A histidine on one of the target's helices is the landmark of this binding site. Its ring can both pack against a neighbor and form hydrogen bonds, and nearby runs a strand whose backbone is available for pairing. The target is an archaeal GYD domain-containing protein, and the design is an 84-residue minibinder.

Target sequence: MKCETQTQNVGIYGIYGTHTTEACPLFNEENRKLLLEVASTFENDASKKGIKVISMYHSGLEHTFEWIVEAPGAHAIQDLMVQTKVAKFNSTKIVPLRTTQDVVEYCQSIE

Starting binder: MIVKLLFTVSEKLLKDFKRFLKKVKKELNVDVEIEKVGENKYYVTFTKDEEDEDLRYNIIDMAAEYGYSLLIKDGKLIIERLHV

Predicted starting complex, target first:
């Protein structure tokens, strides 16, 4: 008998961060060291939580980053961002995503 | 046990917010109390008579599945939905 499926579906999430100029790793030595440590350990830390990193991009001009991941649930990502301390100097937004194909299929079902 | 979470929800989405909370109450077998603490800001207290170490995780994941985003700012988690 099927149990109610609550949190077991792997989903795609966008992780969108921003920081102040004062907190930017280019100008803040403490946060620079943290970013370099994150860069070396993040995928392993993510893997321990069932999170697969798809892409990681930053914009220095906007003081932002955009990371795309697959995860078993949003709470796992929240824990990862706090544990790695990325959320310490970044305001971090975690957004569930769908592929364009998923959106197309949903739209086709409306008719 | 008790889980307390901060939600930011626009006025136009309050019906959907309350519908979400009813779903949580039913699926996770919790009591739900809502306290408005500012413009578009609500503390929600979820109370369960038994221990459930996954309760917070399940509420967060249900919110994300329902269409909420998570914001981590100044060490605080905010669950938000401001736009339709």

Every structure and binding outcome here is a prediction, with no experimental measurement behind it.

At the start, the binder's second helix sets Y57, I60 and D61 against that histidine, target H75, and D61 also hydrogen bonds to the backbone of target A74 and H75. The binder's fourth strand pairs with the target's strand through backbone hydrogen bonds, L70 with target I94 and I72 with target T92. Each candidate below makes changes to the parent, meaning the best binder so far.

Is binding impaired by Y57->I, L70->V, I72->V and K73->E together?

Result: Yes, it is predicted to be badly impaired. The candidate has no reliable placement on the target, so only the old contacts can guide us. Binder L70 packs against target A74 and I94, and binder I72 against target Q78 and A87. Two shorter valines may leave that surface underfilled, though the other changes could also contribute. The starting design remains the parent.

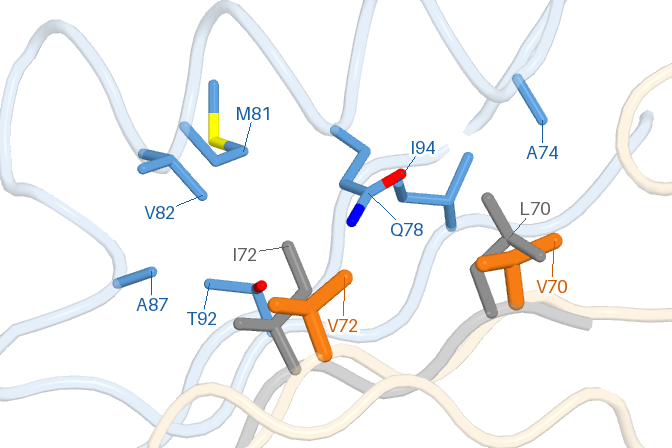
Binder changes I72->V and L70->V, with old side chains in gray, new ones in orange, and target residues including A74, Q78, A87 and I94 in blue. The close-ups each come from a single predicted structure, whose polar contacts are dashed; only those that persist from model to model count as bonds in the text.

What is the verdict on K73->E alone?

Result: Neutral in the prediction, and the parent stays. Lysine and glutamate both rest against target S91, a small, uncharged partner that appears indifferent to the charge reversal.

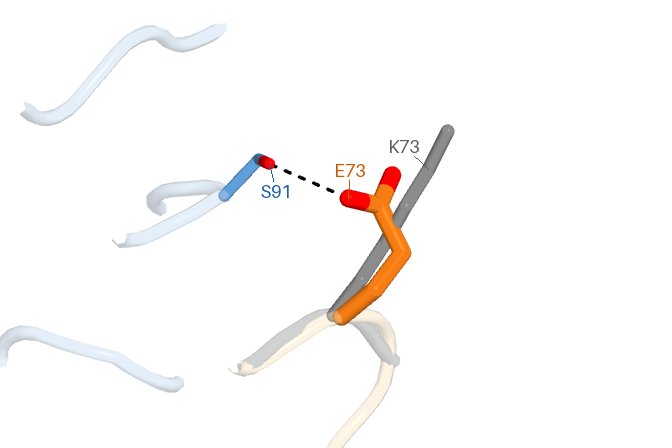
Binder K73->E beside target S91.

Should Y57->K be considered a downgrade from the parent?

Result: No, it is a predicted upgrade, and it becomes the new parent. On the second helix, the tyrosine packs against target H75 and hydrogen bonds to target D79. Lysine keeps the packing and loses the hydrogen bond, so the contacts alone do not explain the gain. A positive charge may suit the neighborhood of the acidic D79, although no salt bridge appears.

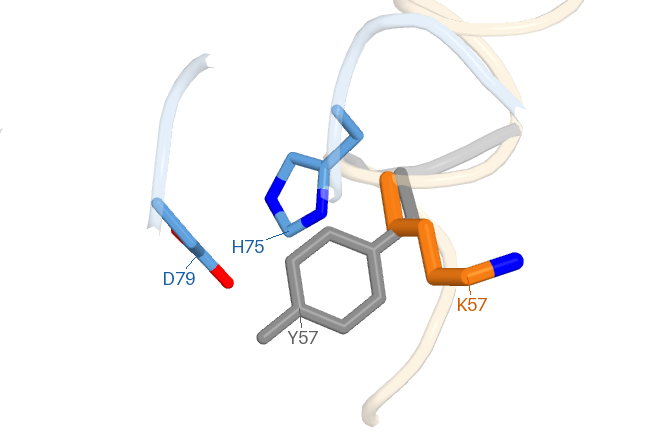
Binder Y57->K with target H75 and D79.

Does binding suffer with K57->I, E65->D and I72->V?

Result: Yes, modelled binding suffers greatly, and no dependable complex emerges. In the parent, K57 lies against target H75, I72 meets target Q78 and A87, and E65 has no lasting contact. Isoleucine 57 and valine 72 also occur in the first candidate, which casts suspicion on them without separating their effects.

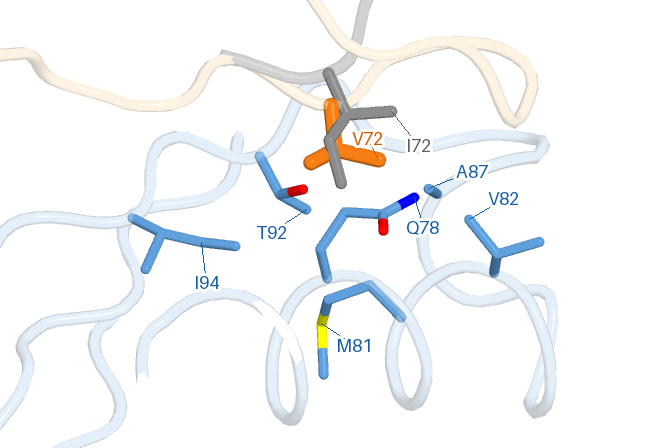
Binder I72->V among target Q78, V82, A87 and T92.

And the verdict on I72->Q?

Result: Detrimental to predicted binding. Glutamine keeps the backbone pairing with target T92 and hydrogen bonds to target Q78, while binder L77 also comes to rest on Q78. But the packing against target A87 is gone. A new polar bond seems to be poor compensation for hydrophobic contact here, and the parent keeps its isoleucine.

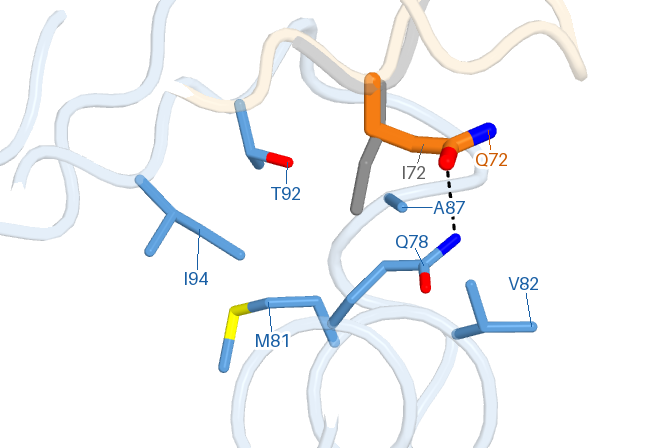
Binder I72->Q with target Q78, A87 and T92.

Is the candidate with I60->F, A64->T, Y66->H and Y68->F a step down?

Result: Yes, a large one by prediction. At binder position 60, phenylalanine keeps the contact with target H75 but loses A74. Positions 64 and 68 still only graze the target, and 66 makes no steady contact. Although binder E80 gains packing against target K93, binder D61 loses its contact with target G73 and its hydrogen bonds to the backbone of A74 and H75. Added bulk on the helix may be nudging that aspartate out of place.

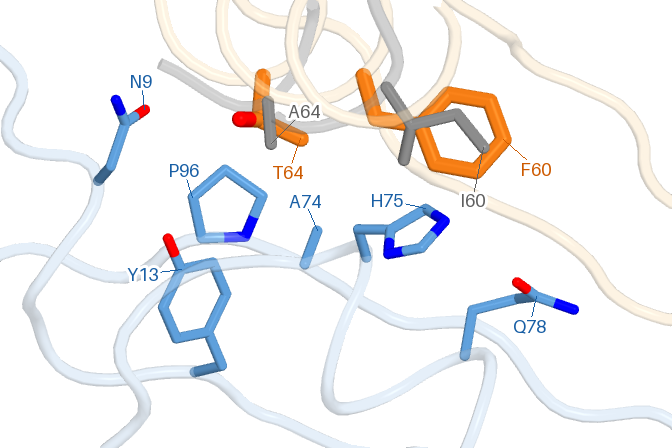
Binder I60->F and A64->T near target N9, A74, H75 and P96.

Is binding impaired by L70->F, I72->Y and L77->W?

Result: Not at all; it is predicted to be enhanced, and all three changes pass into the new parent. F70 retains the packing against target A74 and I94. Y72 keeps target A87 and trades Q78 for V82, and both positions preserve their backbone pairing. On the fifth strand, where leucine only brushes target Q78, W77 lies against Q78, V82 and I94. The larger rings probably cover this mostly hydrophobic patch more fully, but the credit belongs to the group.

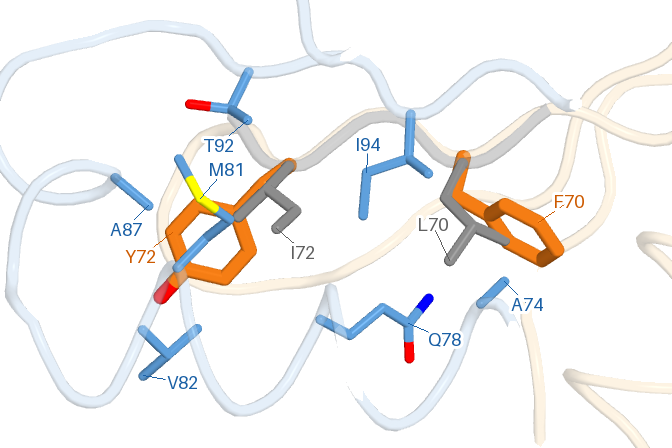
Binder I72->Y and L70->F facing target A74, V82, A87 and I94.

What is the verdict on R56->Q, K57->A, I60->F and L71->I?

Result: Strongly detrimental in the model, which finds no convincing bound arrangement. The parent's R56 and L71 touch the target only lightly, whereas K57 and I60 both pack against target H75. Shrinking one of these and enlarging the other may spoil the fit around the histidine.

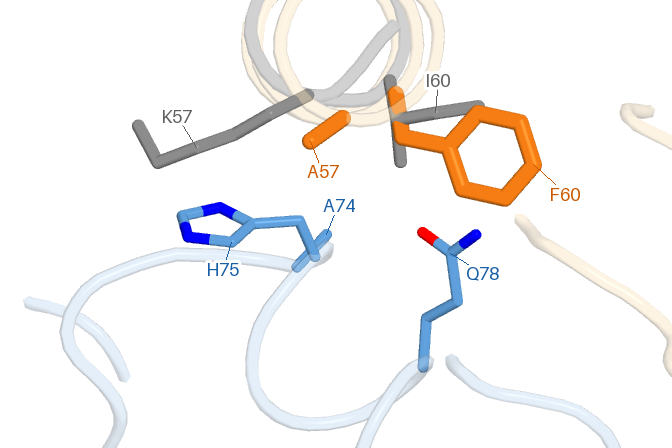
Binder I60->F and K57->A with target A74, H75 and Q78.

Does S69->T count as a downgrade?

Result: No, it is computed to be essentially a lateral move. Serine on the fourth strand contacts target V95, and threonine, with its extra methyl group, contacts target K93 as well. That brings no clear advantage, so the parent keeps S69.

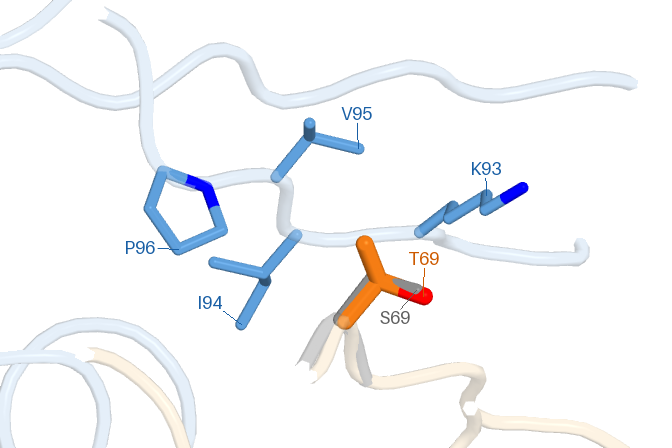
Binder S69->T alongside target K93, I94, V95 and P96.

Does L28->F weaken binding?

Result: No, predicted binding is preserved. This position on the binder's first helix makes no lasting target contact as either leucine or phenylalanine, and the change is not carried forward.

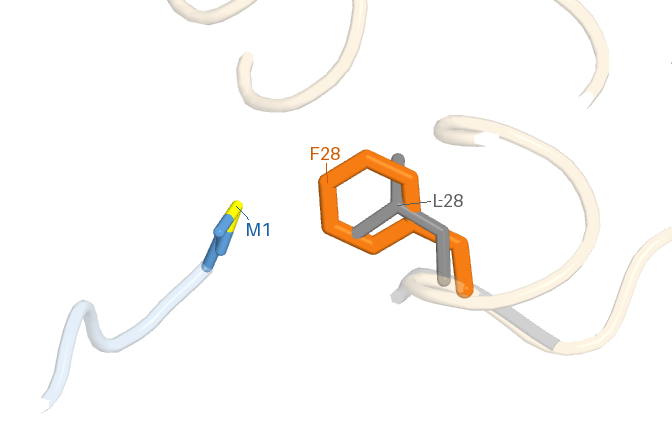
Binder L28->F with target M1.

How do K57->F, I60->L and W77->F fare together?

Result: They are predicted to be highly detrimental, leaving the binder's placement uncertain. The first two alter side chains that meet target H75, and the third shrinks the ring that spans target Q78, V82 and I94. All the replacements are hydrophobic, which suggests that greasiness alone is not enough at these positions.

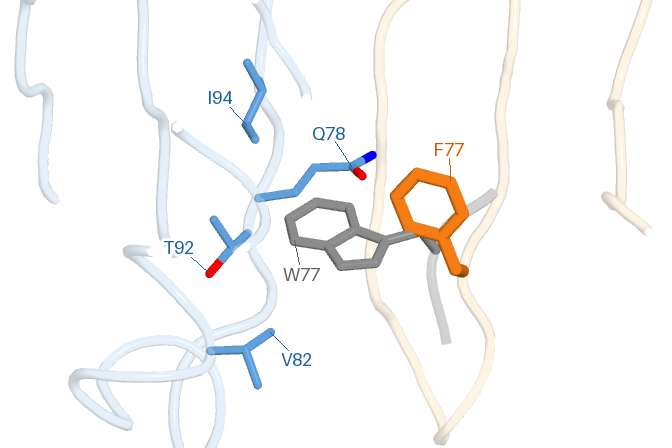
Binder W77->F, with the candidate laid onto the parent's pose, near target Q78, V82 and I94.

Should we regard E27->K as a downgrade?

Result: No, the prediction puts it about level with the parent, which stays. Neither side chain steadily engages the target from this spot on the first helix, so the reversed charge presumably has little to act on.

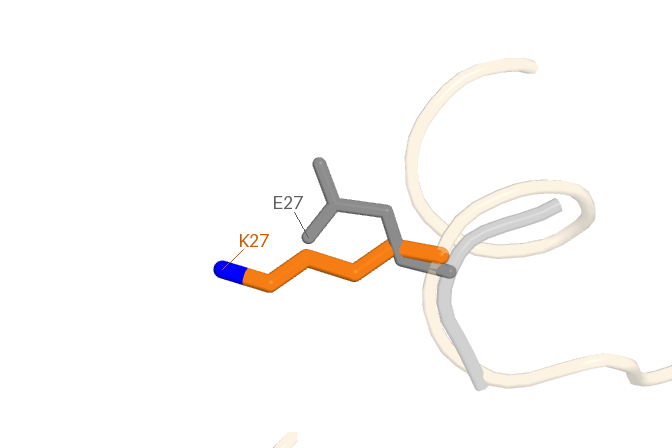
Binder E27->K, with no target residue close enough to be drawn.

Is binding impaired by A64->L, F70->V and Y72->R?

Result: Yes, severely in the prediction, with no trustworthy complex to inspect. Valine removes the ring that meets target A74 and I94, and arginine puts a charge where tyrosine meets target V82 and A87. Leucine also adds bulk where alanine just skims target Y13, A74 and P96. Any of these could be costly.

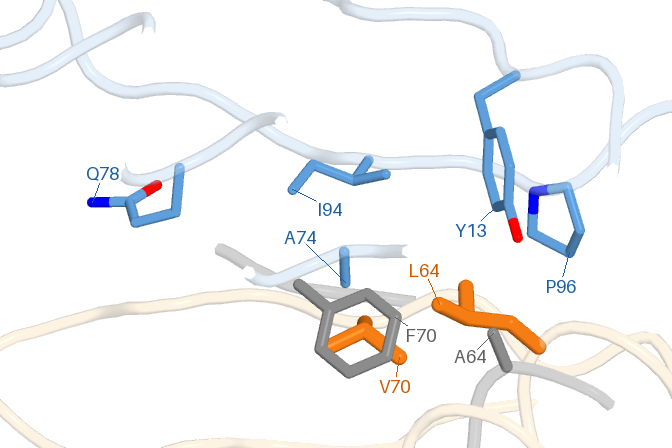
Binder A64->L and F70->V near target Y13, A74, I94 and P96.

What is the verdict on L13->A, I60->T, S69->T and L82->E?

Result: Beneficial for predicted binding, and this candidate becomes the parent. T60 packs against target A74 and H75 as isoleucine does, with a smaller, more polar side chain. T69 adds target K93 to its contact with V95. Binder positions 13, in the first helix, and 82, in a loop, have no steady target contact before or after. Since S69->T alone is neutral, the gain probably involves the other changes, but the contacts do not reveal how.

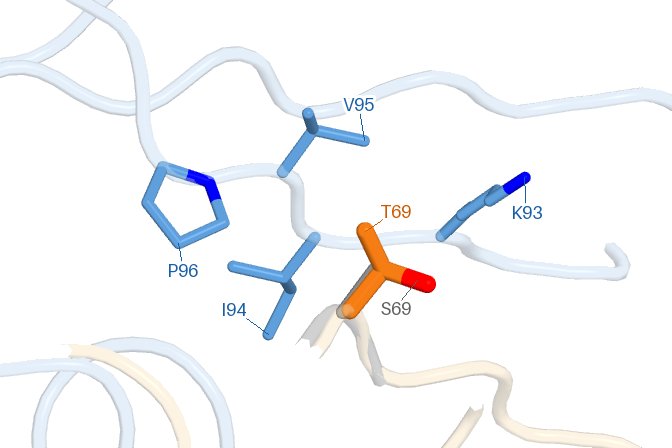
Binder S69->T next to target K93 and V95.

Is the combination of T60->I, T69->S and Y72->I a downgrade?

Result: Yes, a steep predicted downgrade. I60 still meets target A74 and H75, while S69 gives up target K93. I72 holds on to target A87 and the pairing with T92 but loses V82, and binder K73 picks up target S91. The first two changes merely restore residues of the previous parent, so the missing tyrosine is a plausible main cause, though it is not isolated here.

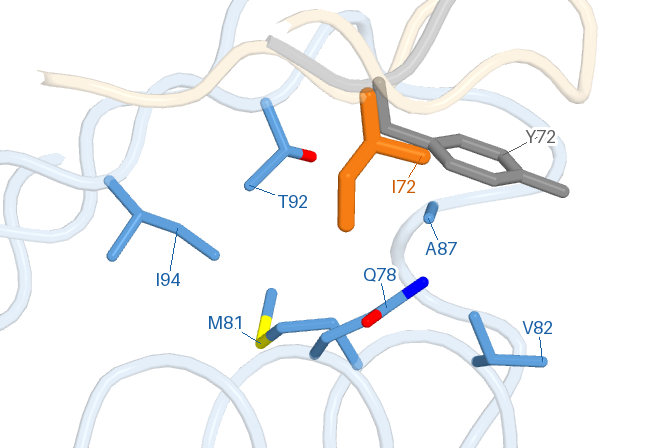
Binder Y72->I among target V82, A87 and T92.

Does binding suffer with K57->N, T60->D, T69->V and L71->G?

Result: Yes, it is expected to suffer heavily, and the model cannot place the binder with confidence. Aspartate brings a charge to the spot that packs against target A74 and H75, right beside the binder's own acidic D61. L71 only grazes the target, but a flexible glycine there could loosen the strand between two residues that pair with the target's backbone.

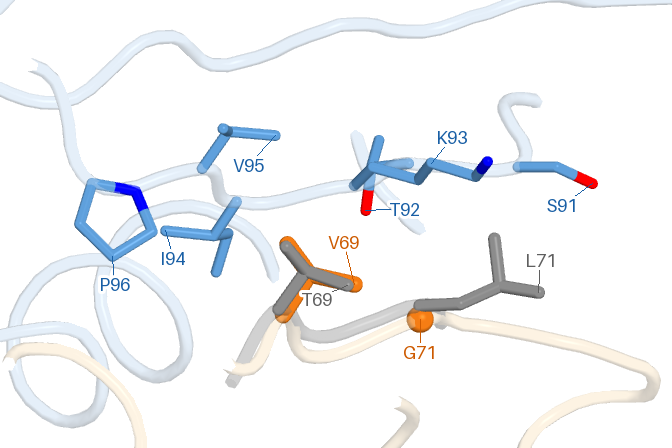
Binder T69->V and L71->G along target residues S91 to P96.

And the verdict on Y72->V by itself?

Result: Strongly detrimental to computed binding. Valine keeps target A87 and the backbone pairing with T92, and even adds a hydrogen bond to T92, but it no longer packs against target V82. Elsewhere, binder K73 gains target S91 and binder D61 loses target G73. This single change pins the loss on position 72, and suggests that strand pairing cannot substitute for a side chain with enough reach.

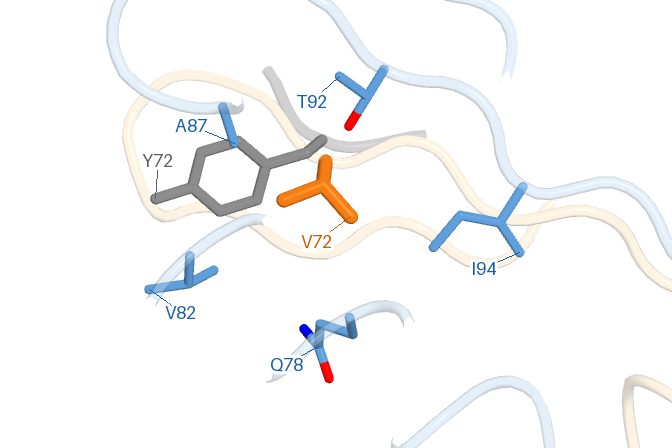
Binder Y72->V with target Q78, V82, A87 and T92.

Should the candidate with A64->L, Y68->Q and Y72->L be considered a downgrade?

Result: Yes, a major one by prediction, with no settled position on the target. The parent's A64 and its loop residue Y68 both lightly touch target P96, while Y72 packs against target V82 and A87. Losing the ring at 72 again is a likely contributor, and crowding at 64 may add to it.

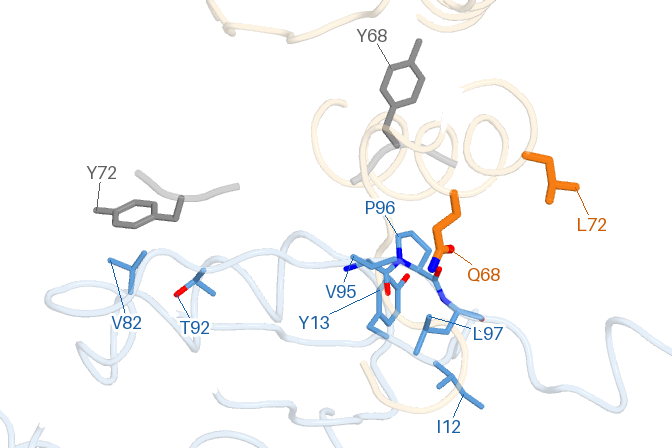
Binder Y72->L and Y68->Q, with the candidate laid onto the parent's pose, near target Y13, V82, T92 and P96.

The best design overall is the parent formed by L13->A, I60->T, S69->T and L82->E, which also inherits Y57->K, L70->F, I72->Y and L77->W. It is predicted to bind far better than the start, and its interface is modelled with confidence.

Final binder: MIVKLLFTVSEKALKDFKRFLKKVKKELNVDVEIEKVGENKYYVTFTKDEEDEDLRKNITDMAAEYGYTFLYKDGKWIIEREHV

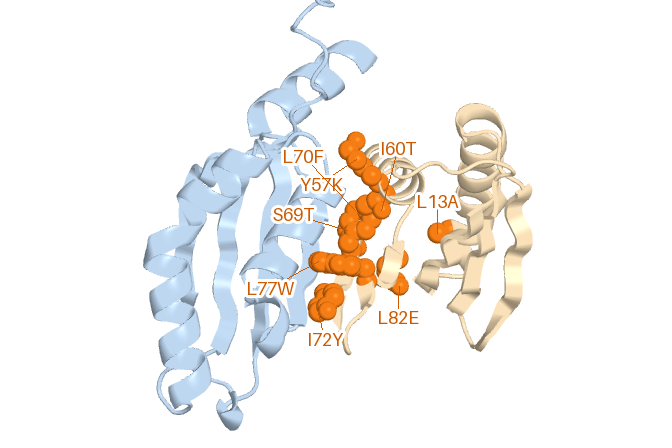
The whole final complex, with the target in pale blue, the binder in pale orange, and side chains that differ from the start as orange spheres.

So what does this target want from a binder? The predictions favor a strand that pairs with the backbone of target T92 and I94, supported by large aromatic side chains: F70 against target A74 and I94, Y72 against target V82 and A87, and W77 across target Q78, V82 and I94. The evidence is most direct for Y72. Around target H75, they favor a helix with lysine over tyrosine at 57, a modest branched residue such as threonine or isoleucine at 60, and D61 placed to hydrogen bond to the target's backbone, although that aspartate is never itself varied.

Binder position 69 accepts serine or threonine, and 73 tolerates either charge in the starting design. The clearest thing to avoid is a short or flexible polar side chain at 72. Valine at 70, isoleucine at 57, phenylalanine at 60 and leucine at 64 also deserve caution: each recurs in candidates predicted to bind far worse, though always alongside other changes.